Client: The target is a Tsi6 domain-containing protein: MYTDLEDNLTKKYYHEIVGKALLQAKEEYERSPDTPMNISFYNQLLDIKKTVIDHNEVYTKDEAYKKYPMAVMITRNFVAEEANIDYANMLKDIVWGISLYPTMIEE

The starting nanobody is: QLQLVESGGGLVQAGGSLRLSCTASGSAELMGWFRQGPGKEREFVAYIYVSFGDTYYADSVKGRFTISRDNAKNTLYLQMNSLKSEDTAVYYCAAIRGLSRYDFDVWGKGTRVTVSS

A model of the two together, with the target as the first chain:
């Protein structure tokens, strides 16, 4: 069960959902490498980990959404499986959280 | 409340062109197009930031499709060129009203595009 980032707005939880999303994005890419969005999402997550988490780069809301379009590209309205709904919510939360990350408490 | 009405769908031969329109009854931060082909999941096509005009495209349509907006008419367009059979789908206009998480929360009913060979 996915817990919305808004309900646990901490750096610890942000790191956890980025890690889980990276694992799933890698698995999706390996399972369906011909789906262009799979490698794109994986690369965007790697870049978010590098820039936001590892390097503490600061982004405004608009800058984050322009740099990481995966949150706009993925939609919940047509996802049939609960696990894929949780993944979609996680990806949206990760991008939504970018501009908030510098102000999140640690735990 | 925001309503979106698509038009311009139809039957077109491969290599041809078609322009879709979506008239909005109110304001939005982002507007975009999604599509659902036969037996496929709905997929992202393109979006535009209403205020800044910045655009983004799915890789499968880059160079062939152009999203644009007429602010005076509150109308979103999708110009589709070099159409292929795999572009056959119901095309949906969608909008983000500025809510958190940038989720498309308003959807049109769709307009059907059929690309014949």
């Amino acid at each position: 069960m996915y817990t919305d980032l808004e309900d646990n707005l901490t750096k610890k939880y942000y790191h956890e959902i980025v890690g889980k999303a990276l694992l799933q994005a890698k698995e999706e890419y390996e399972r369906s490498p011909d789906t262009p969005m799979n490698i794109s999402f994986y690369n965007q997550l790697l870049d978010i980990k590098k820039t936001v988490i590892d390097h503490n780069e600061v982004y405004t809301k608009d800058e984050a959404y322009k740099k990481y379009p995966m949150a706009v590209m993925i939609t919940r309205n047509f996802v049939a499986e609960e696990a894929n709904i949780d993944y979609a919510n996680m990806l949206k939360d990760i991008v939504w959280g970018i501009s908030l990350y510098p102000t999140m408490i640690e735990e | 409340q925001l309503q979106l009405v698509e038009s311009g769908g139809g039957l077109v031969q491969a290599g041809g062109s078609l322009r879709l329109s979506c008239t909005a009854s109110g304001s939005a931060e982002l507007m975009g197009w999604f599509r659902q082909g036969p037996g496929k999941e709905r997929e992202f096509v393109a979006y535009i930031y209403v205020s800044f005009g910045d655009t983004y495209y799915a890789d499968s349509v880059k160079g062939r499709f152009t999203i644009s907006r007429d602010n005076a008419k509150n109308t979103l367009y999708l110009q589709m060129n070099s159409l292929k059979s795999e572009d056959t789908a119901v095309y949906y206009c969608a909008a983000i009203r500025g809510l958190s998480r940038y989720d498309f929360d308003v959807w049109g009913k769709g307009t059907r595009v059929t690309v014949s060979s």

Consultant: All structures and binding effects here are computed estimates that still need experimental confirmation.

Client: Numbering each chain sequentially, does the nanobody mutation Y102T improve or worsen binding?

Consultant: It worsens predicted binding. Y102, in the CDR3 loop, rests against the target's K61 and Y65. With threonine no reliable binding pose emerges, suggesting that the large ring helps seat the nanobody.

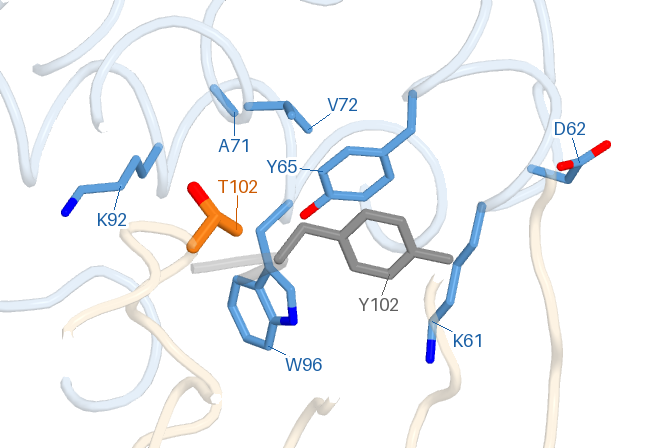
Y102T near target K61 and Y65, with the old side chain gray, the new one orange and target residues blue. Each close-up shows one of several predicted models, with close polar atoms joined by dashes; a bond that most other predictions lack is treated as absent in the text.

Client: How does F52D change binding?

Consultant: It greatly boosts predicted binding and becomes the current lead. In CDR2, phenylalanine only grazes target D62 and K66, whereas aspartate forms a salt bridge with K66, the likely source of the gain. The binder's L30 and Y102 also pick up target V72, while Y102 leaves K61.

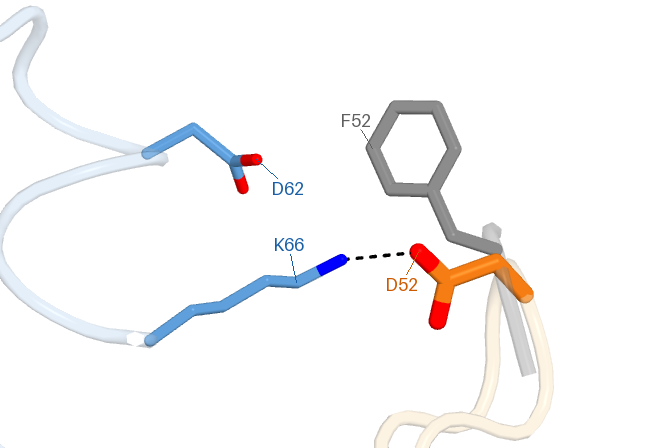
F52D beside target D62 and K66.

Client: How does the Y49F variant compare with the current lead in affinity?

Consultant: It is predicted to fall short. This CDR2 ring keeps target K66 and adds Y65, so the contacts don't explain the cost of removing the hydroxyl.

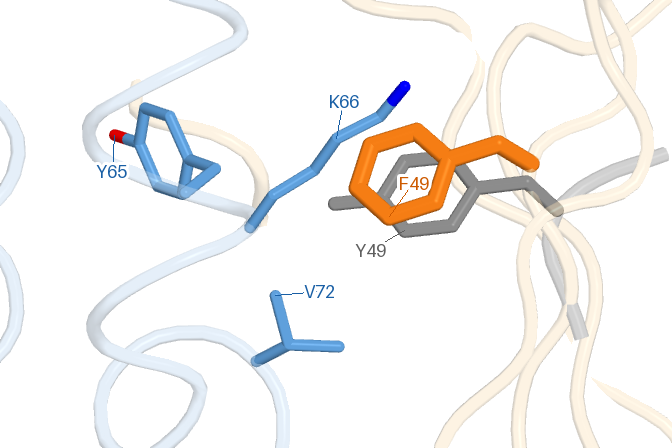
Y49F with target Y65, K66 and V72.

Client: What is the expected outcome of Y56D?

Consultant: Binding is likely impaired. At the edge of CDR2, Y56 lies against target K66 and P69 and hydrogen-bonds to the K66 backbone. Aspartate merely brushes P69 and M73, apparently losing too much even though the binder's Y102 regains target K61.

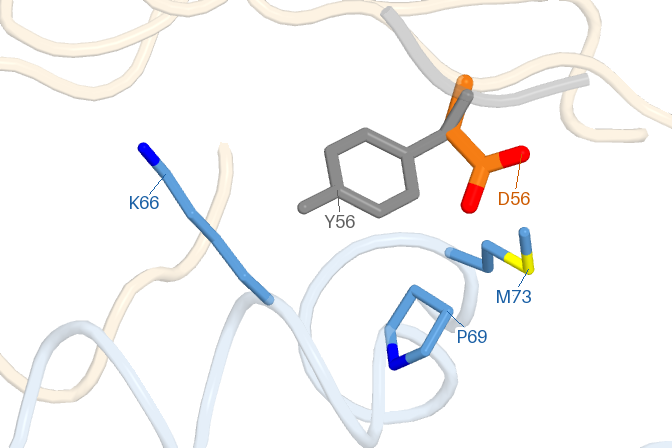
Y56D with target K66, P69 and M73.

Client: Does L30Y improve or worsen binding?

Consultant: Neither; the prediction looks neutral, so leucine stays. Either side chain at this CDR1 position meets target V72. Elsewhere, new contacts with target M73 and T75 may offset those lost with K66.

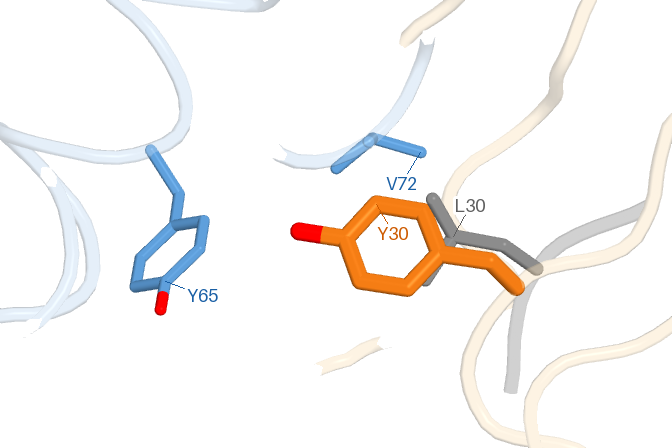
L30Y near target Y65 and V72.

Client: Briefly, what does Y47I do to binding?

Consultant: It erodes modelled binding. Y47, at the start of CDR2, spans P69 and V72 on a helical stretch of the target, while isoleucine reaches only V72. Other contacts shift too, but the shorter reach is a plausible cause.

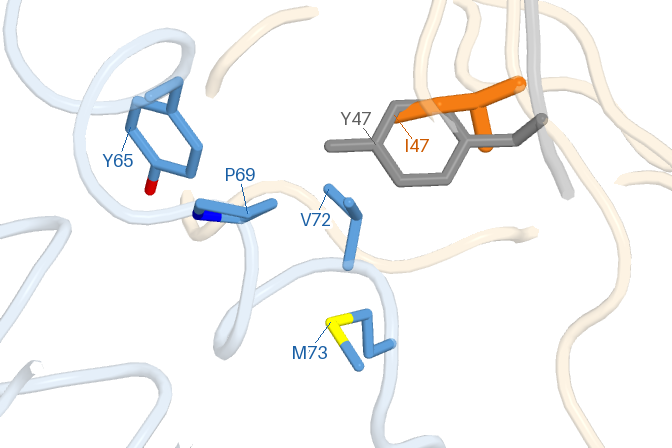
Y47I near target P69 and V72.

Client: How does L30I measure up to the current lead?

Consultant: It outperforms it in predicted affinity and is carried forward. Both isomers touch target V72, so the contacts leave the gain unexplained, though isoleucine's branching may fit better.

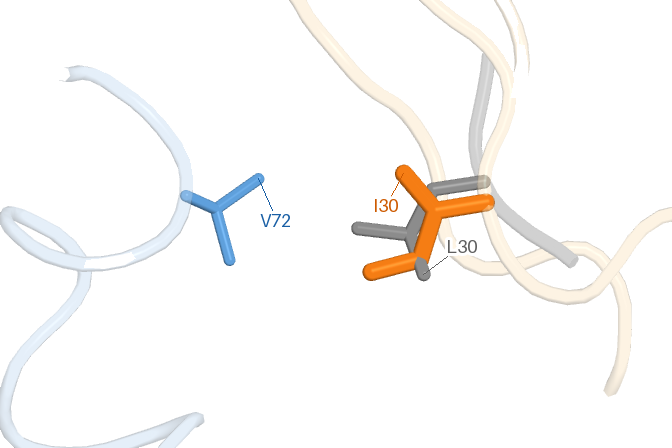
L30I beside target V72.

Client: What should I expect from Y49N?

Consultant: Expect weaker binding. Tyrosine leans on target K66, while the smaller, polar asparagine finds no lasting contact. The binder's Y56 also loses its hydrogen bond to the K66 backbone, so one ring may help position the other.

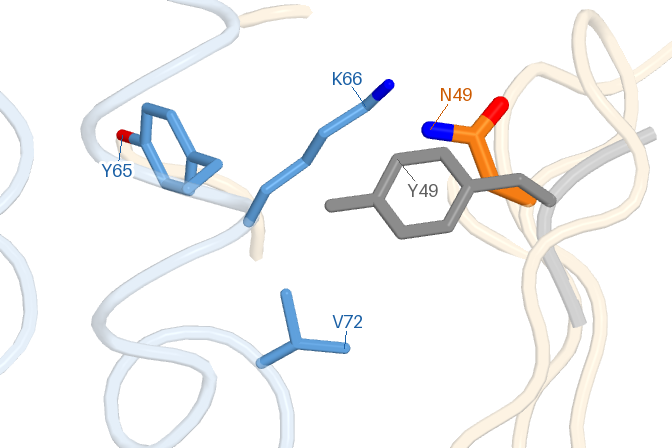
Y49N with target Y65, K66 and V72.

Client: Does F104M help or hurt binding?

Consultant: It is predicted to hurt. F104 in CDR3 sits against target V72, whereas methionine only skims V72, T75 and N77. The neighbouring binder residue D103 loses its salt bridge to target R76, suggesting that the rigid ring also steadies the loop.

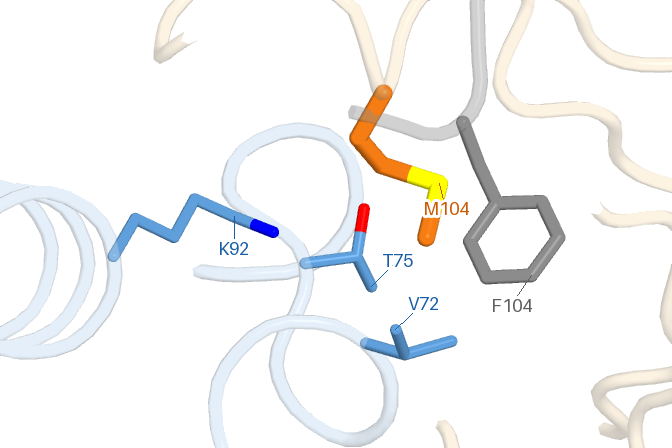
F104M with target V72, T75 and K92.

Client: How does Y47V affect binding?

Consultant: It erodes predicted binding. Valine loses target P69 and hardly reaches V72, and several other contacts go, including binder I30 on V72. Hydrophobic character without the ring's size seems insufficient.

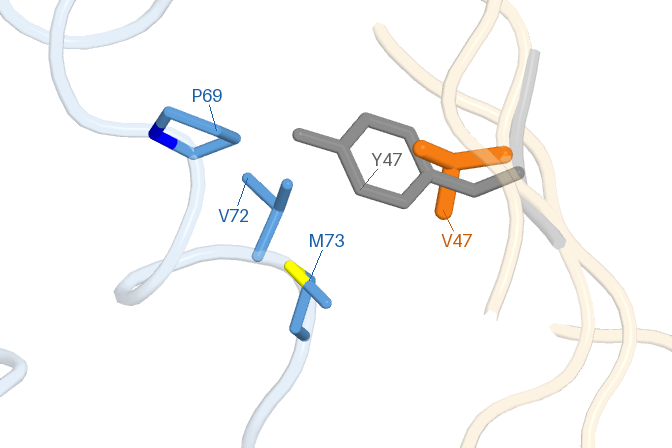
Y47V with target P69, V72 and M73.

Client: How does D52Y compare with the current lead?

Consultant: It falls far short in computed affinity. The salt bridge to target K66 gives way to a glancing touch on D62, and the binder's Y49 slips off K66. Like the original phenylalanine, tyrosine lacks the charge this spot appears to reward.

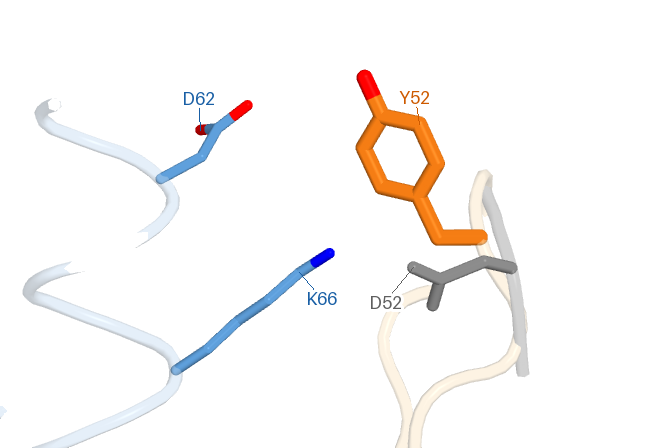
D52Y beside target D62 and K66.

Client: What is the expected outcome of Y49W?

Consultant: Binding is likely comparable, and the current lead stays. Tryptophan keeps the packing against target K66 and adds Y65, with no evident benefit.

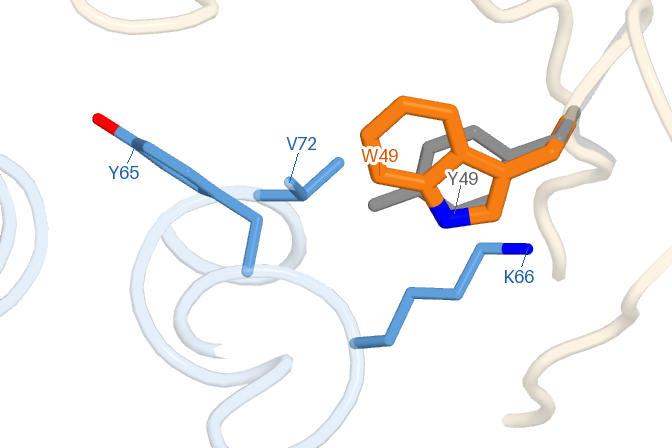
Y49W with target Y65, K66 and V72.

Client: Does R101D improve or worsen binding?

Consultant: It improves predicted binding, and this variant becomes the current lead. The CDR3 arginine forms salt bridges with target E6 and D93 and lies against W96. Aspartate trades all that for a salt bridge with target R76, and binder I30 loses target V72. Complementing R76 may matter more than keeping many contacts.

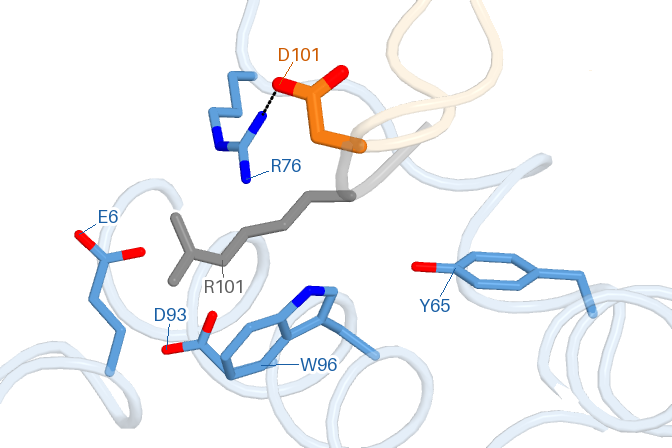
R101D among target E6, R76, D93 and W96.

Client: How does D52W change binding?

Consultant: It sharply erodes predicted binding. The acid that pairs with target K66 is gone, and the nanobody can no longer be placed with confidence. Lost charge is a likely cause, perhaps compounded by bulk.

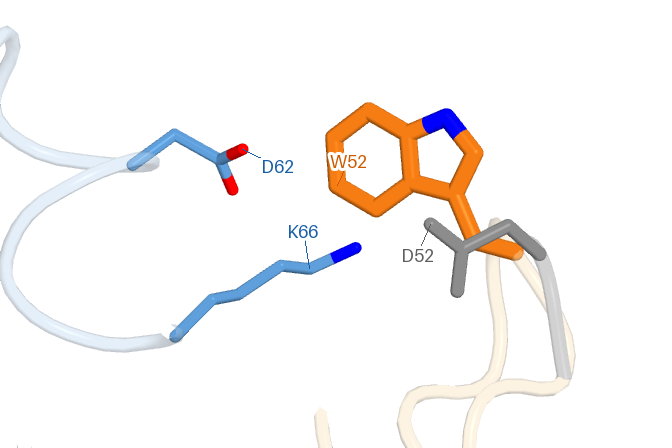
D52W laid onto the earlier design's pose, near target D62 and K66.

Client: Where does D101Y stand against the current lead?

Consultant: Its modelled affinity falls short. Tyrosine hydrogen-bonds to target E6 and rests on W96, but gives up the R76 salt bridge, while the binder's L99 loses its backbone hydrogen bond to target K61. Again, pairing with R76 seems more valuable than reaching W96.

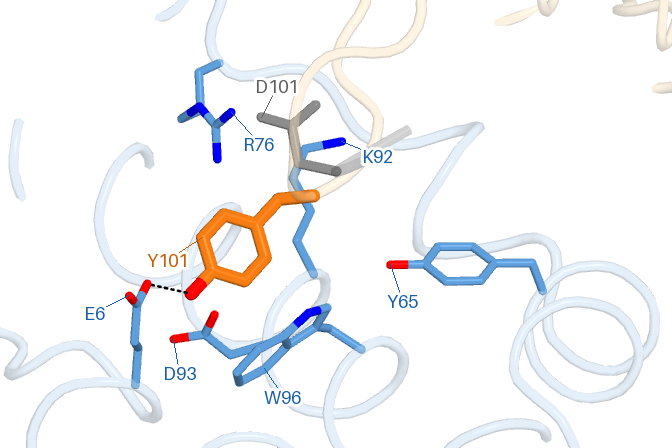
D101Y among target E6, R76 and W96.

Client: What is expected of Y49W now that the binder carries D101?

Consultant: Binding is likely impaired. Either ring meets target K66, but binder L99 loses its hydrogen bond to target K61 and binder Y102 leaves target V72. Those losses may outweigh new contacts from binder I30 and D103. A mutation that is neutral in one background can be costly in another.

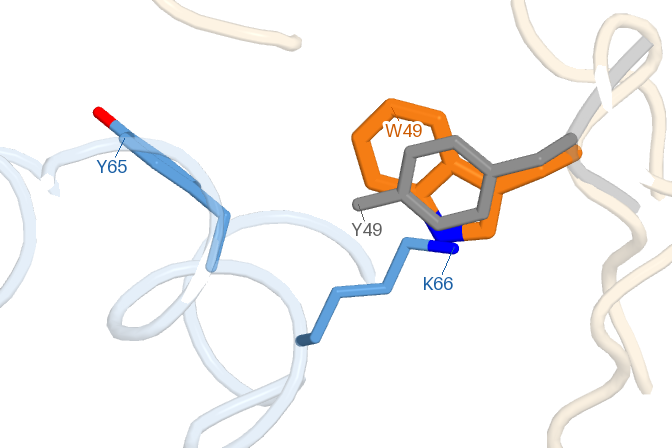
Y49W beside target Y65 and K66.

Client: Is Y47Q better or worse for binding?

Consultant: Far worse, by prediction. Flexible, polar glutamine replaces the ring covering target P69 and V72, and no dependable pose results. That fits a need for broad nonpolar packing here.

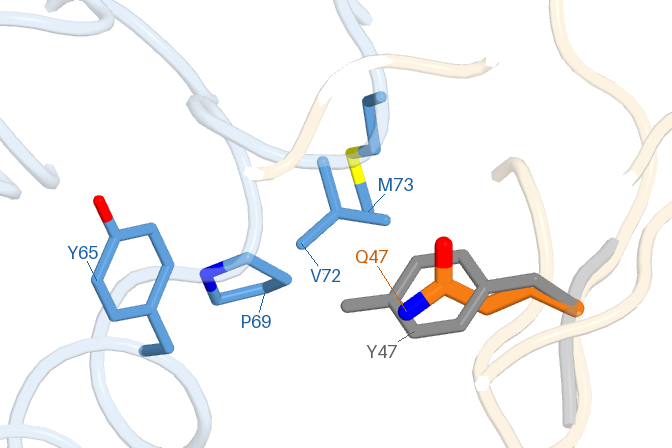
Y47Q laid onto the earlier design's pose, near target P69 and V72.

Client: What does Y49E do to binding?

Consultant: It severely erodes computed binding. Glutamate loses tyrosine's packing on target K66 and holds no stable contact despite its opposite charge. Binder Y56 and L99 also lose their hydrogen bonds to the target. An acid near a lysine apparently needs suitable geometry too.

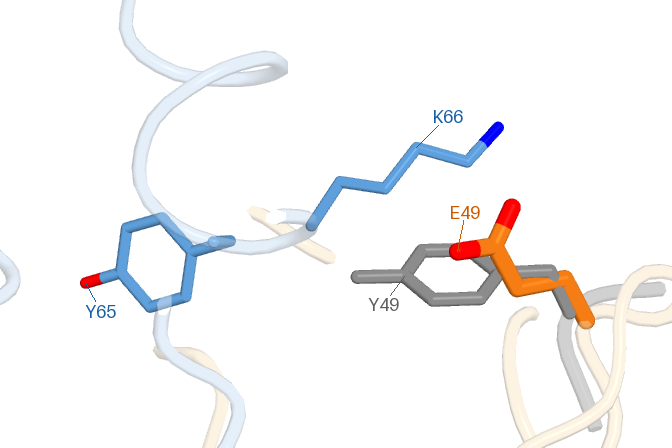
Y49E beside target Y65 and K66.

Client: Which design ranks best overall?

Consultant: The variant combining L30I, F52D and R101D, which has a confidently modelled interface and is predicted to bind far better than the start: QLQLVESGGGLVQAGGSLRLSCTASGSAEIMGWFRQGPGKEREFVAYIYVSDGDTYYADSVKGRFTISRDNAKNTLYLQMNSLKSEDTAVYYCAAIRGLSDYDFDVWGKGTRVTVSS

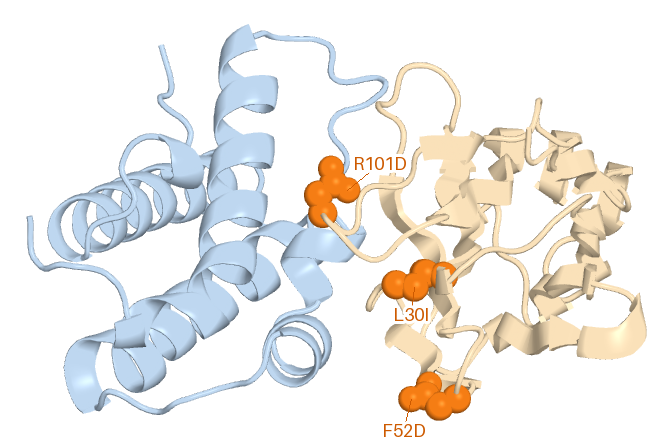
The final complex, with the target pale blue, the binder pale orange and side chains that differ from the start as orange spheres.

Client: What does this target want from a binder?

Consultant: The predictions favor aromatic packing alongside well-placed acids. The binder's D52 and D54 pair with target K66, its D101 with target R76, and its D103 with target R76 and K92. Aspartate beats every alternative tried at 52 and 101.

For packing, they favor binder Y47 over target P69 and V72, binder Y49 and Y56 around target K66, binder Y102 on target Y65 and V72, and binder F104 on V72. Isoleucine is preferred at 30, although it no longer packs against V72 in the final model. The binder's F34, R42, F44 and W107 cover target M73, T75 and F78, but, like D54 and D103, they are untested by mutation.

The predictions argue against aromatics at 52, arginine or tyrosine at 101, and non-aromatic replacements at 47, 49, 56, 102 and 104. At 49, even other rings at best match tyrosine.